A phenylalanine projected from one of the target's helices, beside a β-strand whose backbone was free to pair with a partner. Together they defined the site on this eukaryotic 18S rRNA (guanine-N(7))-methyltransferase, approached here with a 91-residue minibinder. The structures and all effects on binding were computed, and none was measured.

Target sequence: MASSCRRPEHSAPPDVFYNEDEAKKYSQNSRMIEIQSQMSERAVELLNLPEGQPCFLLDVGCGSGLSGDHLSEEGHYWVGMDISTAMLDVALDREVEGDLLLGDMGHGMPFRPGTFDGCISISALQWLCNADKRSHSPPRRLYTFFSTLYSSLARGSRAVFQLYPENSEQVQHSPFLLVLSLCD

Starting binder: DFLDDPADGPGLLILIFYKGDEEEAREVAEEIARIFAEITDRDVYVVIPVIDPDGEVFYLRLRAVRDDDDIEIERYRDDDGVRPPDPTDFI

Computed backbone of the complex, before any changes:
Amino acid sequence: MASSCRRPEHSAPPDVFYNEDEAKKYSQNSRMIEIQSQMSERAVELLNLPEGQPCFLLDVGCGSGLSGDHLSEEGHYWVGMDISTAMLDVALDREVEGDLLLGDMGHGMPFRPGTFDGCISISALQWLCNADKRSHSPPRRLYTFFSTLYSSLARGSRAVFQLYPENSEQVQHSPFLLVLSLCD
Amino acid sequence: DFLDDPADGPGLLILIFYKGDEEEAREVAEEIARIFAEITDRDVYVVIPVIDPDGEVFYLRLRAVRDDDDIEIERYRDDDGVRPPDPTDFI
């Protein structure tokens, strides 16, 4: 009987929330959300968008829409792309304002040339830079992603990527912020 | 005075803000720069602000340039046209 593994009462009562491990998980989750929010906010600033003008933006690896919320706060329209149906379901439940697309970034951006005024990607791109353990071709996936993204961006726009170069569960490394600026 | 101004030319500028293992940052930056040099047919310039243990900021400057059928990655020292943001803003 597998029902005991799924009973919520084992983790639900507040008076049993004394466990130090559970408190650490809450603190770490809150800290990670704050860090991602700060990174998203900074990434939007680095897009260098015209003040007071709504723009059409792409959020690659949008997840549950936390980064997209910052785009909406600035008055922009956005399309979020993510490979995880579970994450996109969360974004739908959160009623994010952006349009959501299920897709694998390694298969390329399915947008017309010049569609977006900018792009952000928070904590998603490292999957392309690190070799998949199975039959993926990282150099081809990277080329496909960047070439189709480059085509999808308007001239003079920026793409800002935040990524982690190492994926160590035990050691927290500082993230990269990669700013691609398409010079005229 | 190596260049008239690579940021003003047909080149592509990539800024990477990283605190941590410089060698890993360089390896990822080189791979990305090579890809963009190939797809854009332009020189690609990468600037990586690095914070040393004393808190001082160093700027590693790489460029990917096409030489015939090959793309060469090399360090460059002249950056007259671009002032990178302070990497501590992202920590």

That phenylalanine was Phe146. The binder's first strand ran along the target's, with Leu13, Leu15 and Phe17 making backbone hydrogen bonds to target Ser181, Val179 and Leu177, respectively. Its first helix covered target Phe176, Leu178 and Leu180 and the helical face bearing Tyr143, Phe146 and Tyr150. Near the binder's C-terminus, Phe90 rested against target Arg42, Leu46 and Leu177.

The first mutant combined Lys19Pro, Val28Glu and Pro85Leu, and it ranked lower than the starting design. Binder Lys19 had grazed target Ser174, helical Val28 had leaned on target Phe176, and Pro85 had no lasting partner. The mutant could not be placed with confidence. A carboxylate against an aromatic face is a plausible liability, but any of the mutations could have contributed.

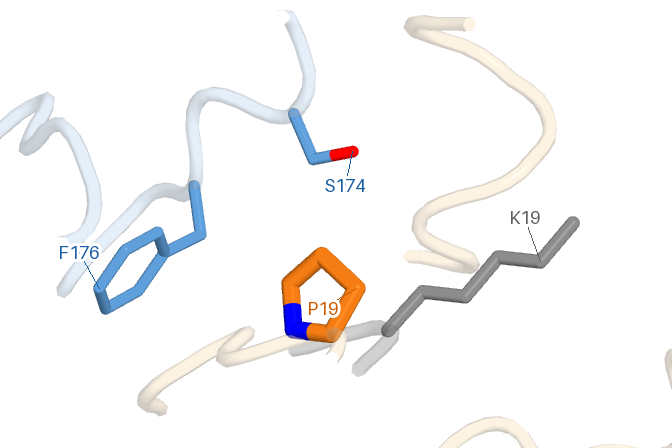
Lys19Pro near target Ser174 and Phe176, with the old side chain in gray, the new one in orange and target residues in blue. In every panel, a dashed line is a polar contact in that particular model; some don't hold up in repeat predictions, and the text doesn't count them.

With Leu15Met, Glu24Ile and Ile32Leu, predicted affinity held steady. Met15 kept the backbone bond to target Val179. On the helix, Ile24 removed a negative charge near target Glu166 but found no partner, while Leu32 retained target Leu178 and also reached Phe146. The starting design remained the running best.

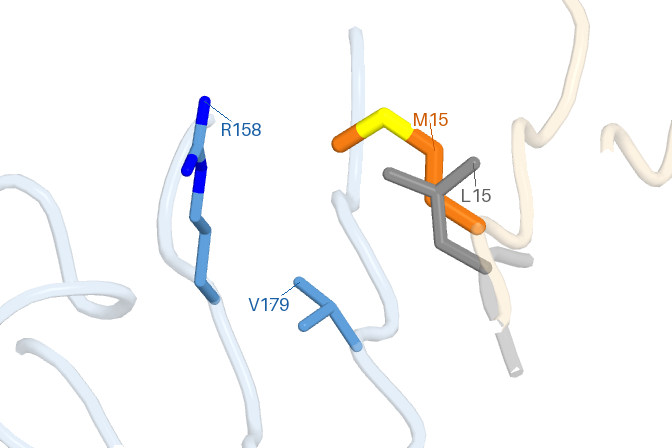
Leu15Met with target Arg158 and Val179.

Predicted affinity fell with Leu13Phe, Ala25Gln and Ile32Lys. Binder Leu13 had paired with target Ser181, Ala25 had made no stable contact, and Ile32 had sat against target Leu178. No reliable pose emerged. I suspect the lysine, which brought a charge into a hydrophobic patch, although it was not tested alone.

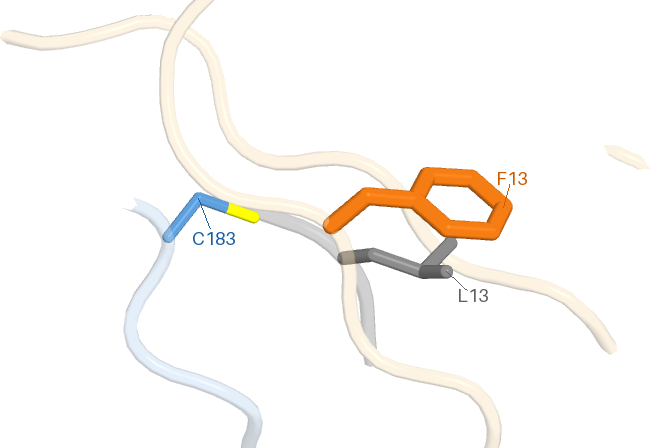
Leu13Phe near target Cys183, with the mutant superposed on the earlier pose.

Pro85Phe, by itself, ranked lower. The proline lay in a binder loop with no persistent target contact, and the mutant's placement was uncertain, so the contacts offered no explanation. Proline restricts the backbone and may have helped shape this loop, which would also fit the earlier mutant containing Pro85Leu.

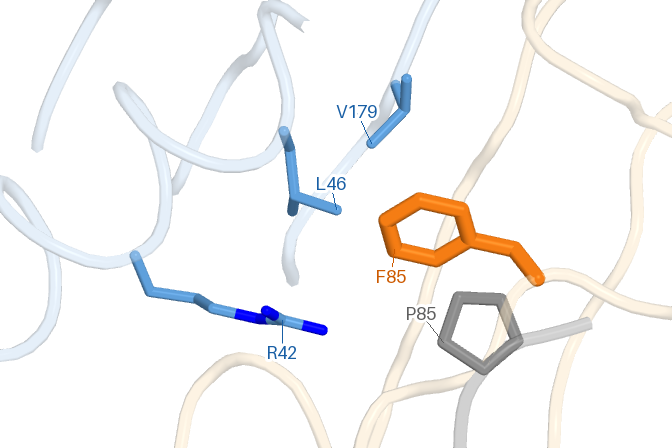
Pro85Phe and target Arg42, Leu46 and Val179, with the mutant overlaid on the earlier pose.

Glu31Asn left the ranking essentially unchanged and was not kept. The glutamate, on the binder's helix, had only brushed target Leu142, so its charge probably contributed little. The asparagine mutant had no trustworthy pose, however, which limited what I could read into the tie.

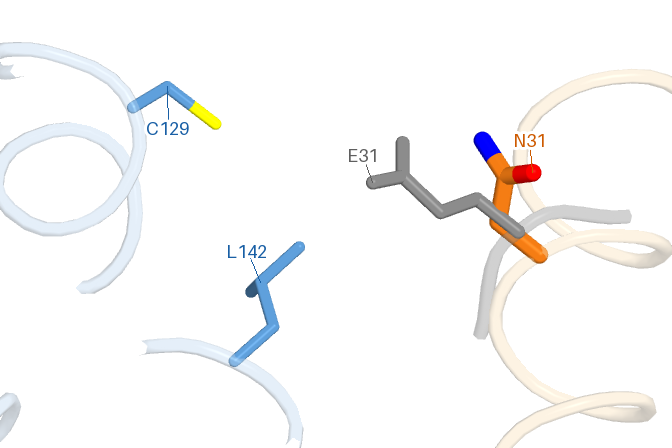
Glu31Asn with target Cys129 and Leu142.

Ile39Asp lowered predicted affinity. Toward the end of the binder's helix, the isoleucine had nestled against target Tyr143, Phe146 and Ser147, whereas the aspartate mutant found no well-defined position. Aspartate is costly to strip of water and offers little nonpolar surface, so it was probably a poor match for those rings.

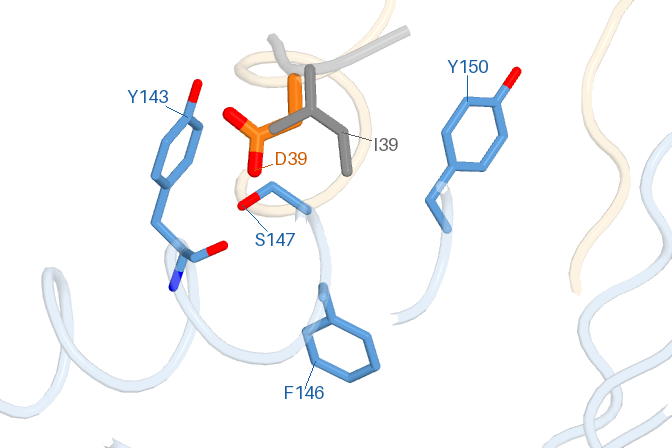
Ile39Asp among target Tyr143, Phe146, Ser147 and Tyr150, with the mutant superposed on the earlier pose.

For Ala7Arg, Leu15Glu and Ile39Val together, predicted affinity rose, and this mutant became the running best. Loop position 7 had no regular partner before or after, and Glu15 preserved the backbone bond to target Val179. Val39 stayed against target Tyr143 and Ser147 but no longer reached Phe146. The pose shifted, bringing binder Glu24 onto target Pro165 and binder Phe36 onto target Tyr150, while Phe90 left target Leu46. A smaller, still nonpolar residue at 39 may have let the helix resettle, but the credit belonged to the whole set.

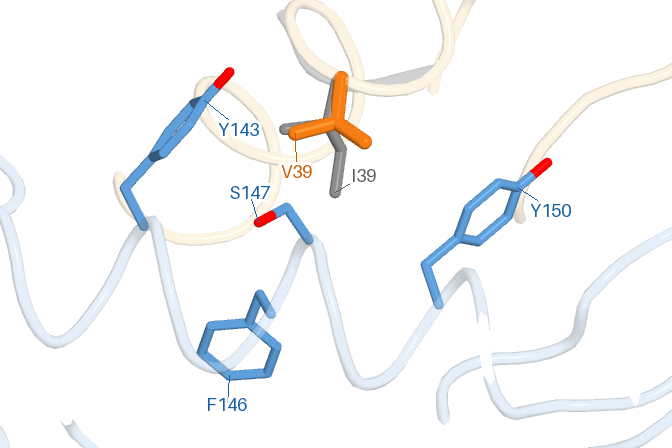
Ile39Val with target Tyr143, Phe146, Ser147 and Tyr150.

Phe90Tyr ranked about level with the new running best and was set aside. In the shifted pose the phenylalanine had only skimmed target Arg42. The tyrosine lay against target Leu46, and neighboring Ile91 picked up target Pro175. Either ring seemed acceptable on the binder's tail.

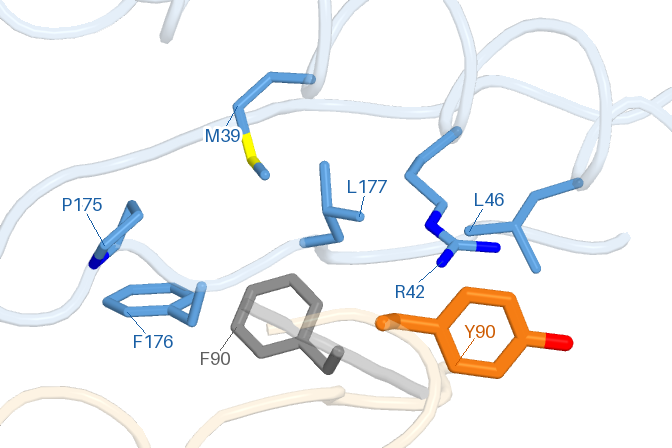
Phe90Tyr with target Met39, Arg42, Leu46, Pro175, Phe176 and Leu177.

Leu12His, Glu15Phe and Glu24Lys sent predicted affinity down sharply. Leu12, early in the binder's strand, had contacted target Leu182, while Glu15 had paired with target Val179 and Glu24 had rested on target Pro165. The mutant gave no dependable pose. Histidine may have suited the neighboring leucine poorly, but the simultaneous loss of both glutamates made the cause impossible to isolate.

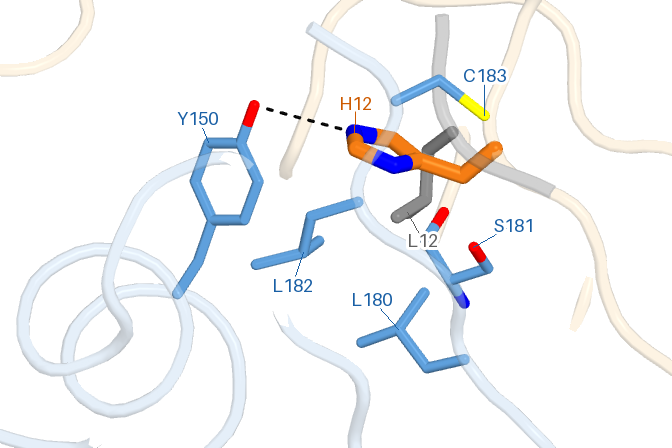
Leu12His with target Tyr150, Leu180, Ser181, Leu182 and Cys183.

Phe36Met ranked far higher and became the running best. From the binder's helix, methionine met the same target residues as phenylalanine had: Phe146, Tyr150 and Leu180. Elsewhere, binder Tyr18 lost contact with target Ser174. The unchanged partners did not explain so large a gain. My inference was that a flexible thioether fitted between the target's rings more comfortably than another rigid ring, with sulfur–aromatic interactions perhaps helping.

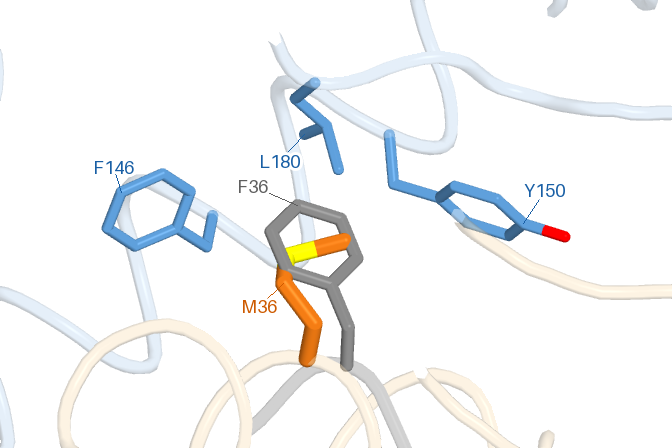
Phe36Met with target Phe146, Tyr150 and Leu180.

Ile32Gln caused a steep fall in predicted affinity. One helical turn from Met36, the isoleucine had by then been bridging target Phe146 and Leu178, and with glutamine the binder's position was no longer clear. Burying an amide without hydrogen-bond partners was the likely cost. That reading agreed with the tolerated mutant containing Leu32 and the lower-ranked one containing Lys32.

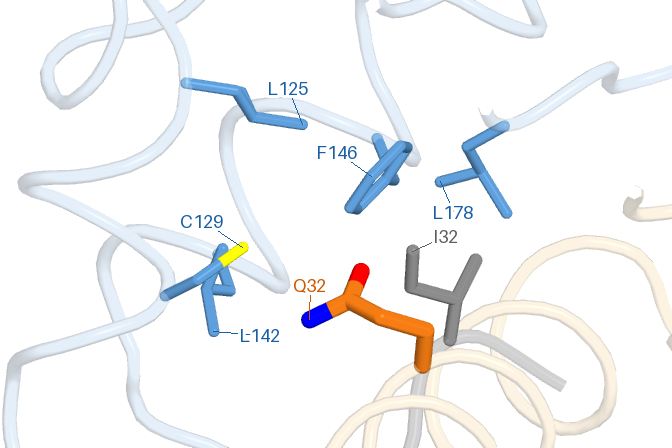
Ile32Gln with target Leu125, Cys129, Leu142, Phe146 and Leu178.

The combination of Pro6Ala, Leu12Val and Glu15Tyr made no appreciable difference to the ranking and was not carried forward. Loop position 6 remained without a stable partner. Leu12 had been lying against target Tyr150 and Leu182, but the shorter valine merely grazed Ser181 and Cys183. Tyr15 kept the backbone bond to target Val179, so an aromatic residue could be accommodated there. Binder Tyr18 gained target Pro165, Ser174 and Pro175, while Ile14 lost target Leu178, Ala25 lost target Phe176, and Glu24 moved away from target Glu166. The gains and losses may have canceled.

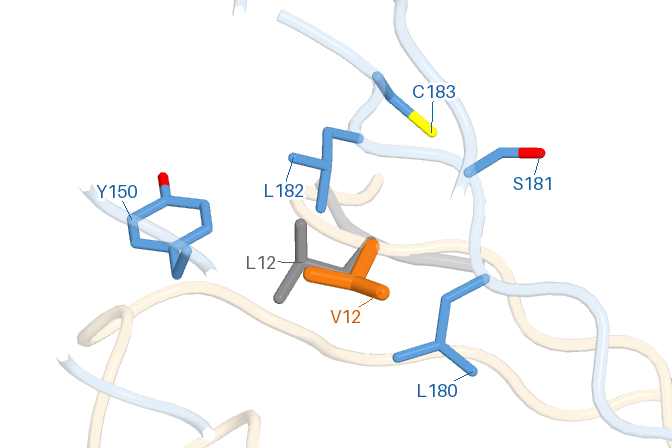
Leu12Val with target Tyr150, Leu180, Ser181, Leu182 and Cys183.

Leu13Val, Ile14Phe and Arg42Val, all in the binder, also left predicted affinity about where it was. The pose, though, was different. Position 13 gave up its bond to target Ser181, pairing instead with the backbone of target Ala159 and Phe161 and contacting Leu46, Arg158 and Val160. Position 14 moved from target Leu178 and Leu180 to Phe146 and Phe161. In the loop, binder Arg42 had hydrogen-bonded to target Tyr150 while sitting near the like charge of target Arg155; valine made only nonpolar contact with that tyrosine. The alternative arrangement brought no advantage, and the running best stood.

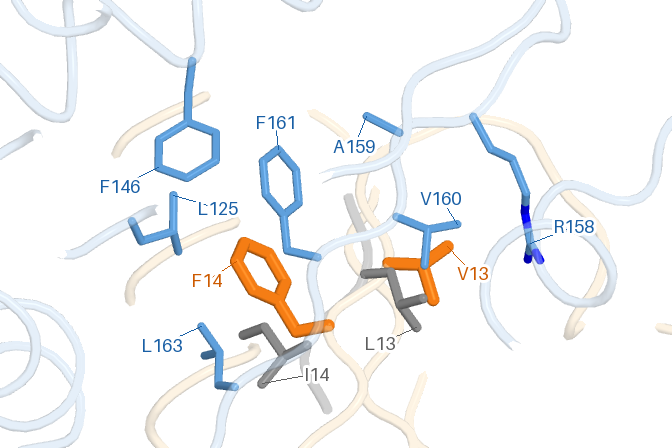
Leu13Val and Ile14Phe with target Leu125, Phe146, Arg158 to Phe161 and Leu163, the old binder overlaid on the new pose.

On its own, Pro6Ala ranked lower. The proline had no consistent target contact, and alanine just reached target Cys183. Binder Lys19 gained a backbone hydrogen bond to target Ser174 and Glu24 moved away from target Glu166, but Ile16 lost its contact with target Phe176. Loosening the loop may have unsettled the strand, in which case the accompanying mutations had masked the effect when Pro6Ala appeared earlier.

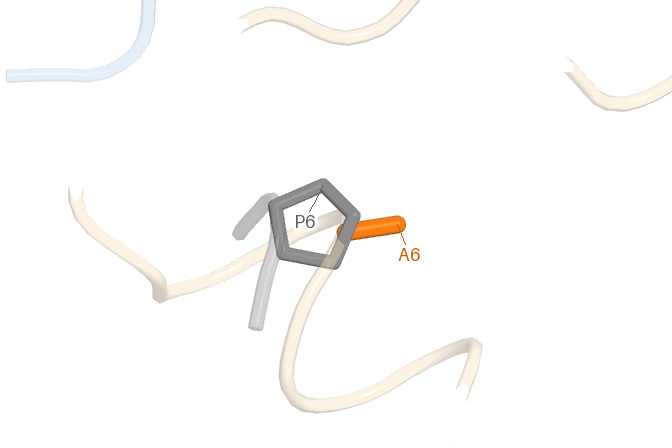
Pro6Ala, with no target residue near enough to draw.

Gly11Ala, Lys19Arg and Ile51Val raised predicted affinity and were kept. At the start of the binder's strand, Ala11 retained glycine's backbone bond to target Cys183. Arg19 lightly touched target Pro175 as well as Ser174, and position 51, on the second strand, still had no steady partner. Binder Glu24 was no longer close to target Glu166. Reduced repulsion or a less flexible strand could have helped, but no single mutation could be credited.

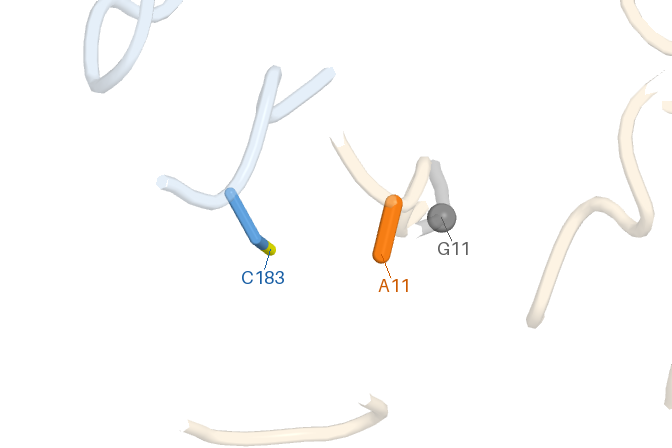
Gly11Ala with target Cys183.

That mutant was the best overall, ranking far higher than the start, with a confidently predicted interface. It carried Ala7Arg, Gly11Ala, Leu15Glu, Lys19Arg, Phe36Met, Ile39Val and Ile51Val.

Final binder: DFLDDPRDGPALLIEIFYRGDEEEAREVAEEIARIMAEVTDRDVYVVIPVVDPDGEVFYLRLRAVRDDDDIEIERYRDDDGVRPPDPTDFI

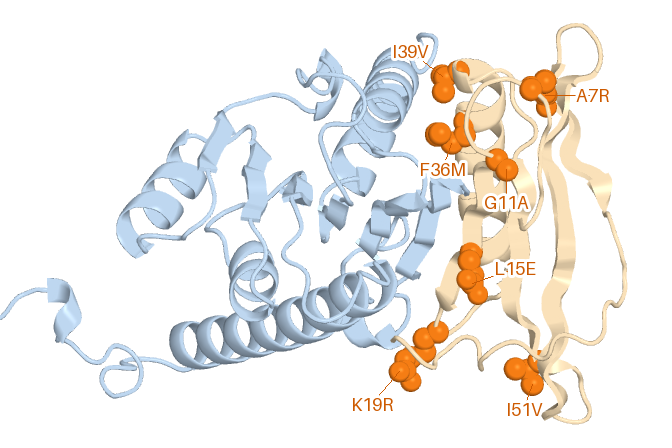
The final complex, with the target in pale blue, the binder in pale orange and the side chains that differ from the start as orange spheres.

For this target, the predictions favored a paired strand backed by a helix with a nonpolar face. Binder positions 11, 13, 15 and 17 supplied backbone bonds to target Cys183, Ser181, Val179 and Leu177, and position 15 accepted quite varied side chains. Between them, binder Leu12, Ile14 and Ile16 laid aliphatic side chains over target Leu182, Leu180, Leu178 and Phe176. Binder Tyr18 and Val28 also covered Phe176, while an aromatic residue at 90 served the patch around target Leu46.

Around target Phe146, the preferred binder helix had isoleucine or leucine at 32, supported by Ile35, and methionine at 36, the clearest single improvement. A compact hydrophobic residue at 39 suited neighboring target Tyr143. The predictions argued against polar or charged residues at 32, aspartate at 39, and replacing binder Pro6 or Pro85, even though neither proline made steady contact with the target.